Mutating a nanobody against a bacterial BolA family protein

The target was a bacterial BolA family transcriptional regulator.

Target sequence: MTTPDEIRRYLETALPGAEIAVEDTTGAGDHFEVRVSAAAFAGKTLVEQHQVVYRALGKLMPQIHALSLRTEAP

Starting nanobody, numbered sequentially rather than by an antibody scheme: QLQLVESGGGLVQAGGSLRLSCTASGSVVFMGWFRQGPGKEREFVAYIIWSDGSTYYADSVKGRFTISRDNAKNTLYLQMNSLKSEDTAVYYCAAVSERGEWYEFVWGKGTRVTVSS

Here is the predicted structure of the unmutated complex.
């Protein structure tokens, strides 16, 4: 179980300057919708972009049962 | 909600082999395997892009593990050969599905693999 603020902090640390939106969709701290716009995604495939996000979340990933993710380059 | 059911874990001697399976309840964009060893963070193992079958592997498993799929059964496989003690972990199936503008990533519950010397 985690929080939108914790997820945002992990993502901001790994992706300085990224535009990040995080929502707890169930209120239970285990289902999240995350939108990330980051220059680091330019030239990467969808899978590569998502792997960047999963790595940035690190220790939080086991606490997230479902992650709805949208990634884009500015 | 996409659901994933893993199977195939167990106890095996070093040098041995196991095959893991994971069945998805719906359409997927890609599926893969992650693993978490004792006291370690969950790490990427391999994934396959569902539409064209393209595969990707972590360096630690290249040449020893083979990821594959059966489209008709909506099932992902991981053939693990030449197993080492460091491959001991809970192996998690993961899948991504498309729902409207979103890509939903979901974990399975995991299947335990123990490699003994």
């Amino acid at each position: 179980m985690t929080t939108p603020d914790e997820i945002r902090r992990y993502l901001e640390t790994a992706l300085p300057g990224a535009e990040i939106a995080v929502e707890d969709t169930t209120g239970a701290g285990d289902h999240f919708e995350v939108r990330v716009s980051a220059a680091a995604f330019a030239g990467k495939t969808l899978v590569e972009q998502h792997q960047v996000v999963y790595r940035a979340l690190g220790k939080l990933m086991p606490q997230i049962h479902a992650l709805s993710l949208r990634t884009e380059a500015p | 909600q996409l659901q994933l059911v893993e199977s195939g874990g167990g106890l095996v001697q070093a040098g041995g082999s196991l095959r893991l399976s994971c069945t998805a309840s719906g359409s997927v964009v890609f599926m893969g395997w992650f693993r978490q060893g004792p006291g370690k963070e969950r790490e990427f193992v391999a994934y396959i892009i569902w539409s064209d079958g393209s595969t990707y592997y972590a360096d630690s498993v290249k040449g020893r593990f083979t990821i594959s799929r059966d489209n008709a059964k909506n099932t992902l496989y991981l053939q693990m050969n030449s197993l080492k003690s460091e491959d001991t972990a809970v192996y998690y199936c993961a899948a991504v599905s498309e729902r409207g503008e979103w890509y939903e990533f979901v974990w399975g519950k995991g299947t335990r693999v123990t490699v003994s010397s």

All structures and binding effects described here were predicted by computation, and none was measured.

The first design changed binder Trp102 to Tyr and came out behind the starting nanobody in the prediction. The indole had rested against target Glu33, Arg35, Ser68, Leu69 and Arg70, whereas the tyrosine variant could not be placed reliably. The smaller ring may have covered this strand surface less well.

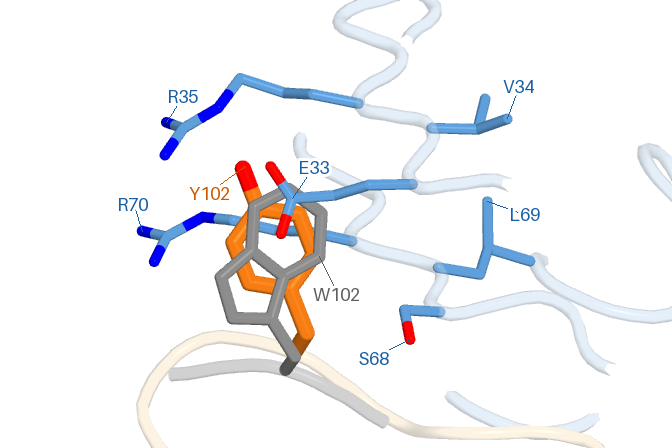
Binder Trp102 to Tyr near target Glu33, Arg35 and Arg70, with the old side chain gray, the new one orange and target residues blue. In every panel, a dashed line is a polar contact in that particular model; the text counts only contacts that most of the models share.

Binder Phe30 to Trp was favored by the calculation and became the incumbent. The phenylalanine had touched target Val47, but the tryptophan found no lasting partner. Elsewhere, binder Gln1 gained hydrogen bonds to target His31 and His65. The contacts at position 30 itself did not explain the gain.

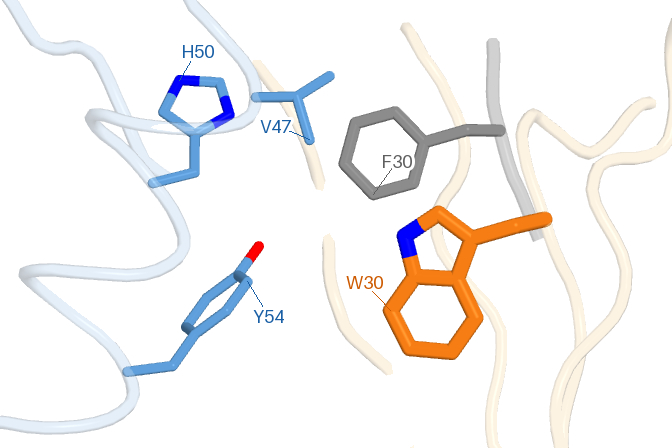
Binder Phe30 to Trp, with target Val47, His50 and Tyr54.

Combining binder Trp102 to Gln with Phe105 to Trp was predicted to be severely damaging. Phe105 had lain against target Tyr54 and Met61, its backbone hydrogen-bonded to that of target Leu67. The double mutant had no dependable pose, and the cost of removing one ring could not be separated from that of enlarging the other.

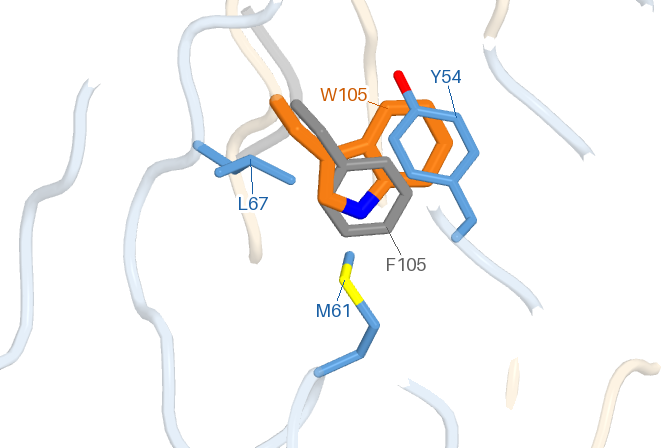
Binder Phe105 to Trp, laid onto the earlier pose, with target Tyr54, Met61 and Leu67.

On its own, binder Phe105 to Ile came out far behind the incumbent in the prediction. No convincing complex emerged. Isoleucine kept the site hydrophobic, so its branched shape was probably a poor substitute for a flat ring against target Tyr54 and Met61.

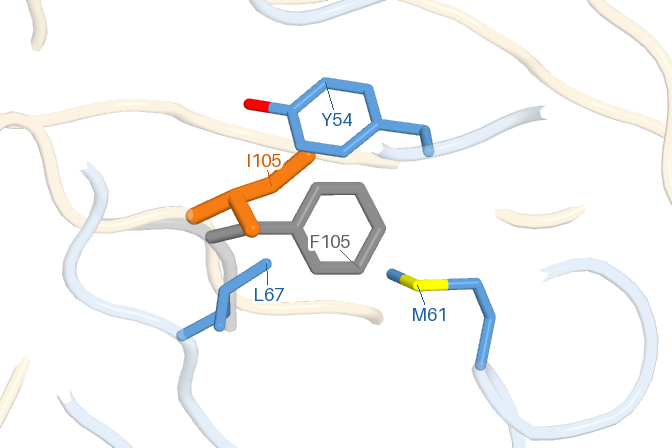
Binder Phe105 to Ile, with target Tyr54, Met61 and Leu67.

The next design paired binder Trp102 to Phe with Tyr103 to Phe, and the calculation disfavored it. Tyr103 had leaned on target Leu46 and His50 while pairing its backbone with target Leu69. Both positions stayed aromatic, yet the binding mode became uncertain. Either the smaller ring at 102 or the missing hydroxyl at 103 could have been responsible.

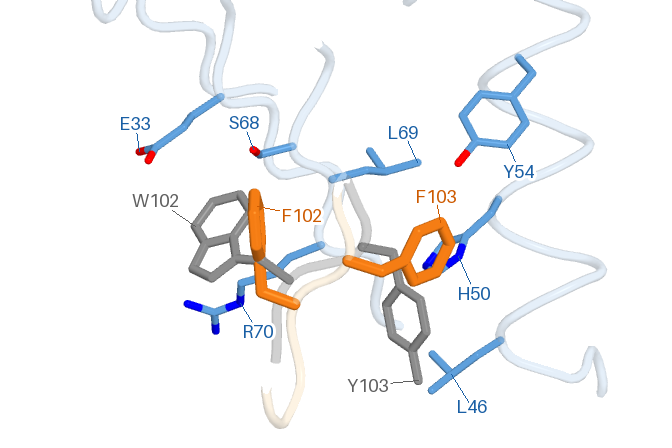
Binder Trp102 to Phe and Tyr103 to Phe, laid onto the earlier pose, with target Glu33, Leu46, His50 and Arg70.

Binder Tyr103 to Leu was predicted to be damaging. The variant did not settle into a clear position on the target. Leucine could in principle make the same backbone hydrogen bond, which suggested that the aromatic side chain against target Leu46 and His50 mattered too.

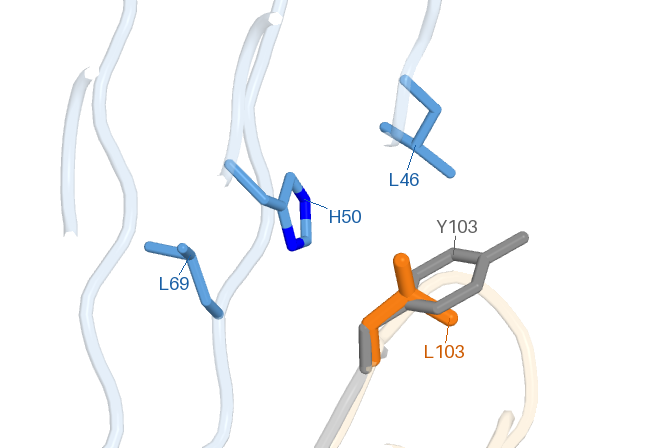
Binder Tyr103 to Leu, with target Leu46, His50 and Leu69.

Changing binder Phe105 to Tyr was strongly disfavored by the calculation. Adding only a hydroxyl left the nanobody without a trustworthy pose. The site formed by target Tyr54 and Met61 may have had no room for that group, or no partner to repay the cost of burying it.

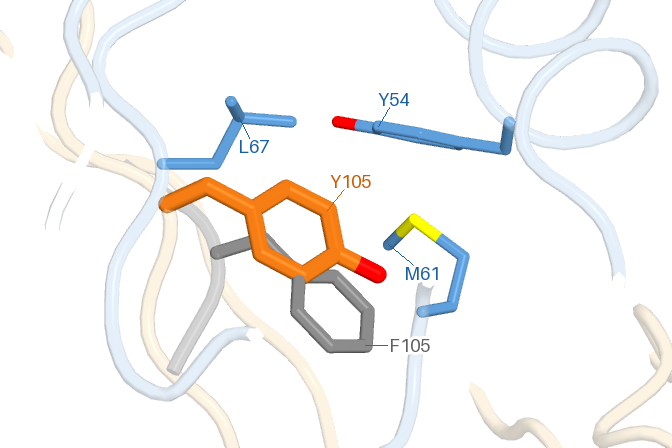
Binder Phe105 to Tyr, with target Tyr54, Met61 and Leu67.

Binder Trp30 to Tyr together with Glu104 to Leu came out far ahead in the prediction, and both mutations were carried forward. Unlike the tryptophan, Tyr30 sat against target Val47 and His50 and hydrogen-bonded to His50 and Tyr54. Leu104, like the glutamate, only grazed the target strand around Leu67 and Ser68, and binder Gln1 lost its hydrogen bonds. A ring with a polar tip suited this mixed helical surface and seemed the likelier cause, although neither mutation was tested alone.

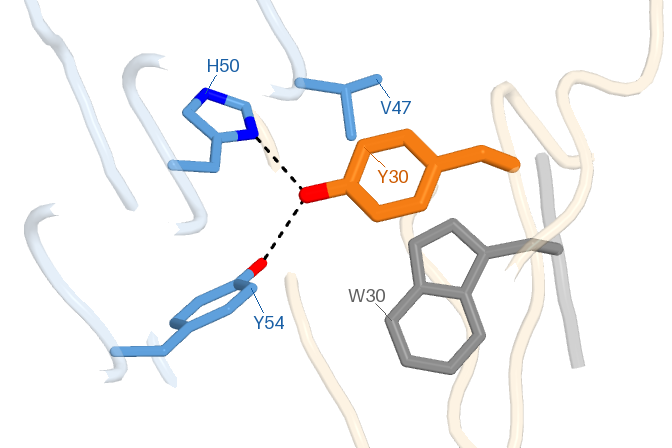
Binder Trp30 to Tyr, with target Val47, His50 and Tyr54.

In this new incumbent, binder Phe105 to Gln was predicted to be highly damaging. Glutamine kept the backbone hydrogen bond to target Leu67 and still touched Tyr54, but lost the ring's packing against Met61 and Leu67. Backbone pairing apparently could not compensate for a polar amide in a largely nonpolar site.

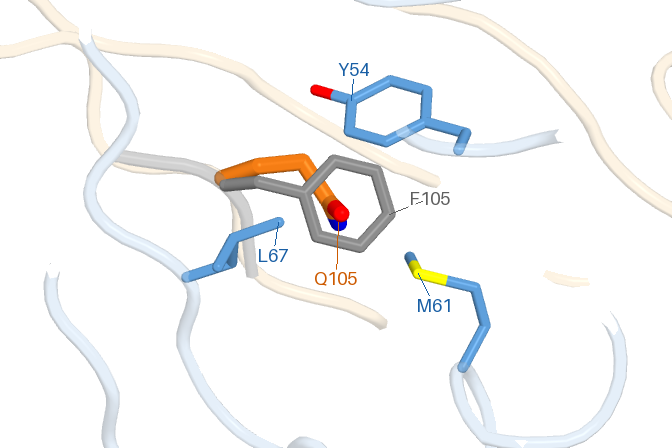
Binder Phe105 to Gln, with target Tyr54, Met61 and Leu67.

A design carrying binder Trp102 to Asn and Val106 to Leu came out level in the prediction and was not adopted. Asparagine gave up the indole's broad coverage but stayed against target Leu69 and hydrogen-bonded to Glu33 and Ser68. Binder Leu106 touched target Ala66, as valine had, and binder Leu104 closed onto target Ser68. Polar bonds may have replaced the lost packing, though the second mutation could also have compensated.

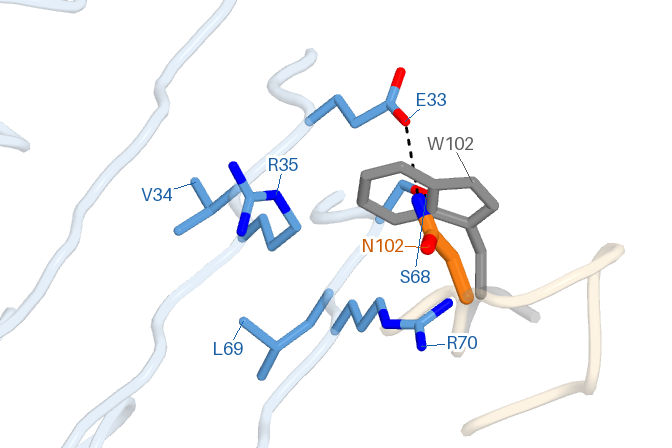
Binder Trp102 to Asn, with target Glu33, Ser68, Leu69 and Arg70.

Binder Tyr47 to Asn with Tyr103 to Phe was disfavored by the calculation. Tyr47 had packed against target Val47 and Gln51, which the shorter asparagine scarcely reached. Phe103 preserved the contacts with target Leu46, His50 and Leu69. That pointed toward binder position 47 as the source of the loss, without clearing the mutation at 103.

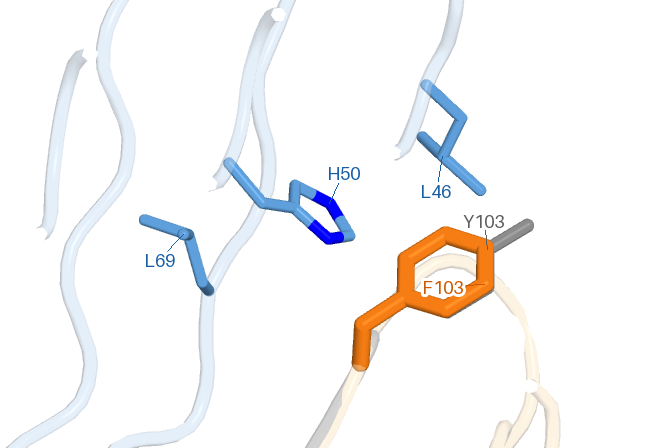
Binder Tyr103 to Phe, with target Leu46, His50 and Leu69.

The mutation of binder Leu104 to Ile was predicted to be advantageous, and this design became the incumbent. Where leucine had only skimmed the target strand, isoleucine packed against Ser68, and binder Gln1 regained its hydrogen bond to target His31. Beta-branched residues favor an extended backbone, so isoleucine may also have steadied the pairing made by its neighbors.

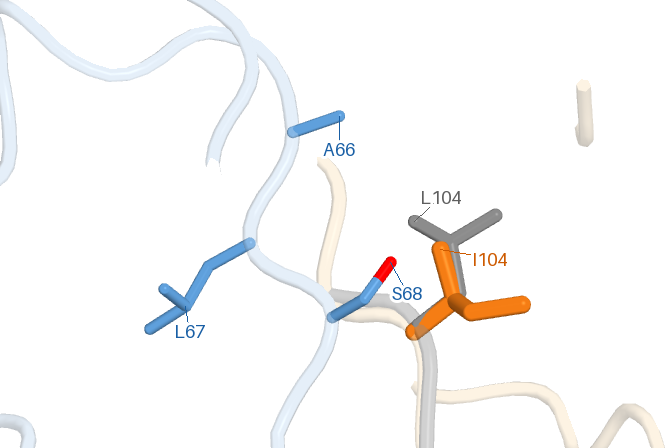
Binder Leu104 to Ile, with target Ala66, Leu67 and Ser68.

Binder Phe105 to Gln, now tried beside Ile104, came out far behind in the prediction. Packing against target Tyr54 and Met61 disappeared, and the backbone hydrogen bond moved from target Leu67 to His65. Binder Gln1 lost its bond to target His31, binder Val106 left target Ala66, and binder Trp107 lost its bond to the target Met61 backbone. The ring seemed to help hold this segment in register.

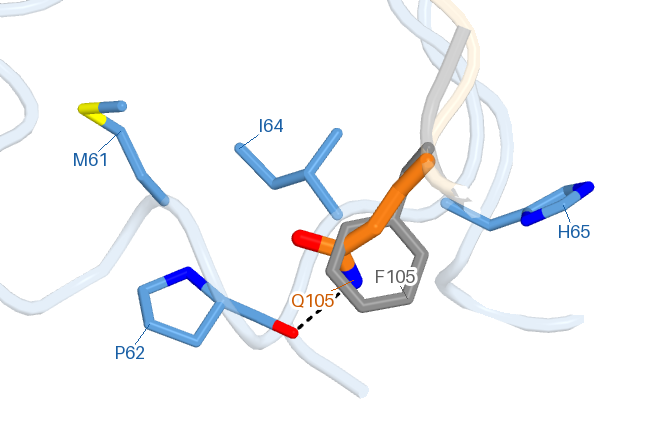
Binder Phe105 to Gln, the old binder laid onto the new pose, with target Met61, Pro62, Ile64 and His65.

Repeated in this incumbent, binder Tyr103 to Leu was heavily disfavored by the calculation. No reliable pose remained once the ring against target Leu46 and His50 was gone. The improvements elsewhere had evidently not made the tyrosine dispensable.

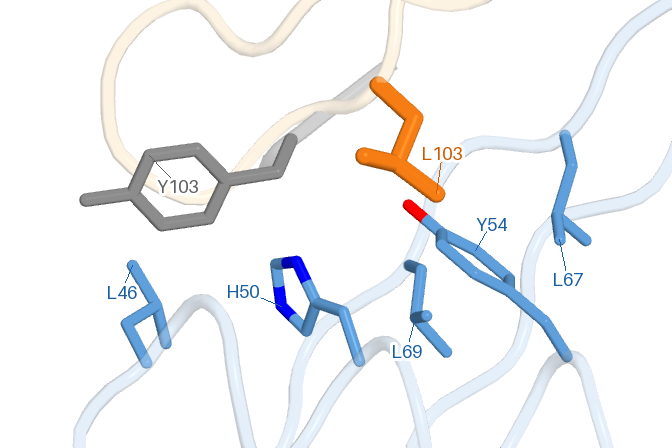
Binder Tyr103 to Leu, with target Leu46, His50, Tyr54 and Leu69.

With binder Val106 to Ala, the design came out behind in the prediction. Alanine did not maintain valine's contact with target Ala66. Hydrogen bonds also vanished from binder Gln1 to target His31 and from binder Trp107 to the backbone of target Met61 and Ile64, so this modest contact may have supported the adjacent tryptophan.

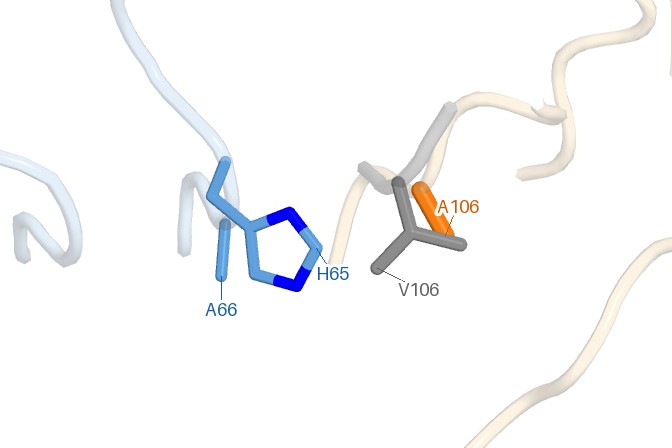
Binder Val106 to Ala, with target His65 and Ala66.

Binder Val106 to Gln was predicted to be tolerated, with no clear gain, so valine stayed. Glutamine still lay against target Ala66, although binder Gln1 lost its bond to target His31. The position appeared to need enough side chain to reach the target, more than any particular chemistry.

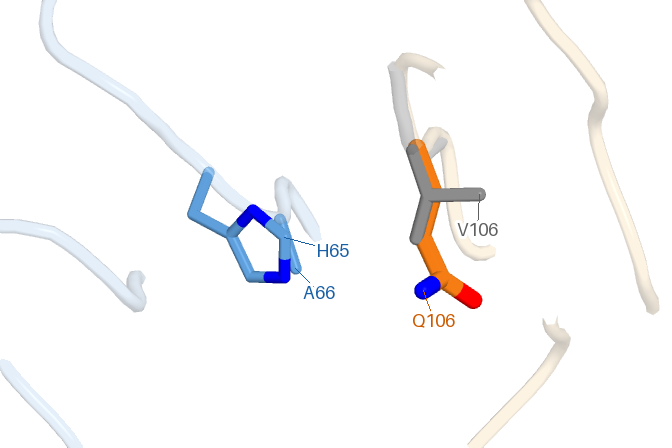
Binder Val106 to Gln, with target His65 and Ala66.

Mutating binder Tyr30 to Leu was predicted to be very damaging. Leucine had no hydroxyl for the hydrogen bonds to target His50 and Tyr54, and the complex could no longer be modelled with confidence. This single mutation supported the view that Tyr30 anchored the incumbent's pose.

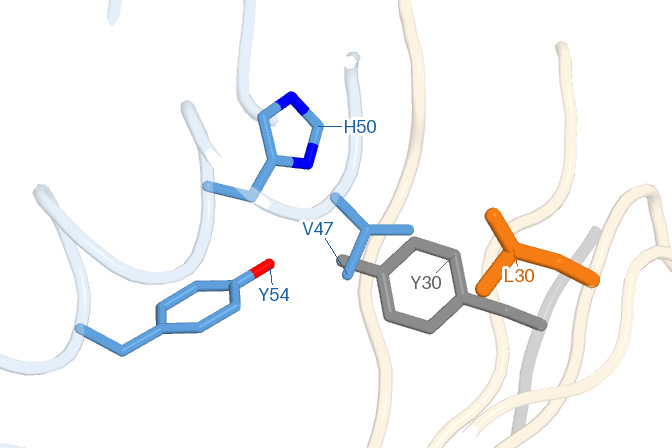
Binder Tyr30 to Leu, with target Val47, His50 and Tyr54.

Binder Tyr30 to Leu combined with Phe105 to Ala came out about even with the incumbent in the prediction and was not kept. The nanobody sat differently, however. Leu30 had left target Val47, His50 and Tyr54 for Met61 and Pro62, while Ala105 touched target Pro62 and paired its backbone with His65 instead of Leu67. The tie probably reflected another binding mode and said little about tolerance in the original one.

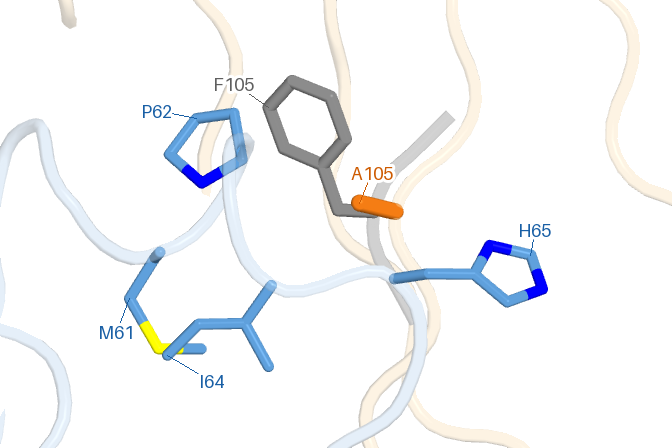
Binder Phe105 to Ala, the old binder laid onto the new pose, with target Met61, Pro62, Ile64 and His65.

Binder Trp102 to His was strongly disfavored by the calculation. Histidine retained packing against target Glu33, Leu69 and Arg70 and added a hydrogen bond to Glu33, but lost Ser68. These small differences did not account for so large a penalty, especially as the smaller asparagine had been tolerated in a double mutant.

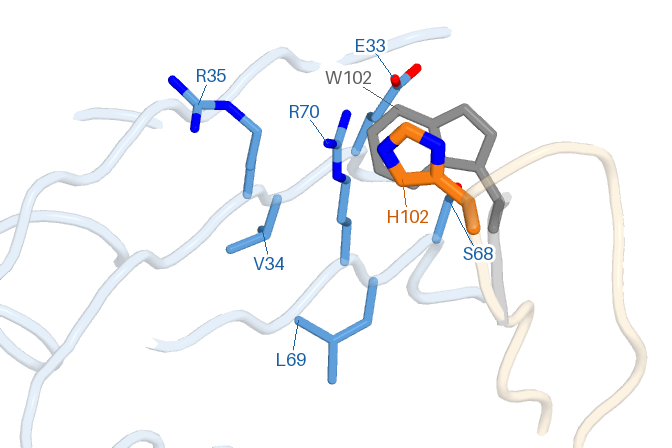
Binder Trp102 to His, with target Glu33, Ser68, Leu69 and Arg70.

The best design overall differed from the start by binder Phe30 to Tyr and Glu104 to Ile. It came out far ahead of the starting nanobody in the prediction, with a confidently modelled interface.

Final sequence: QLQLVESGGGLVQAGGSLRLSCTASGSVVYMGWFRQGPGKEREFVAYIIWSDGSTYYADSVKGRFTISRDNAKNTLYLQMNSLKSEDTAVYYCAAVSERGEWYIFVWGKGTRVTVSS

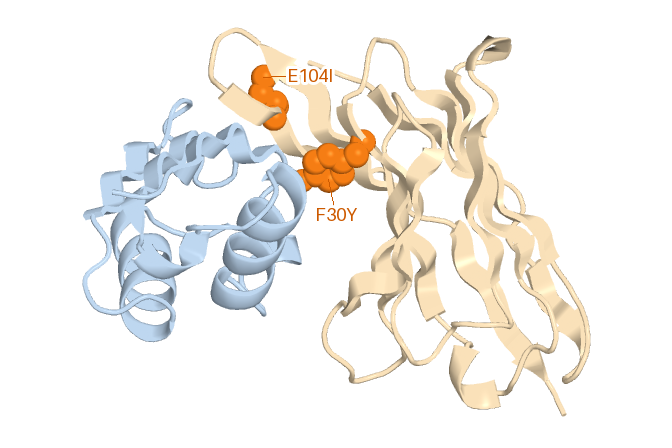
The final complex, with the target pale blue, the binder pale orange and the side chains that differ from the start as orange spheres.

The predictions favored a binder that paired the backbone of residues 103 and 105 with target Leu69 and Leu67 and set aromatic rings against the neighboring helices. In this pose, binder position 105 called for phenylalanine against target Tyr54 and Met61, position 103 for a ring, preferably tyrosine, against target Leu46 and His50, and position 30 for tyrosine bonding to target His50 and Tyr54. Isoleucine was preferred at 104, valine or glutamine served at 106, and tryptophan was the safest choice at 102.

Around that core, the favored design kept binder Tyr47 and Ile49 on target Val47, binder Arg42 on target Pro62, a salt bridge from binder Glu101 to target Arg70, and binder Trp107 bonded to the backbone of target Met61 and Ile64, though none of these was mutated alone. The predictions argued against isoleucine, tyrosine or glutamine at binder position 105, leucine at 103, tyrosine or histidine at 102, alanine at 106, and leucine as a lone change at 30.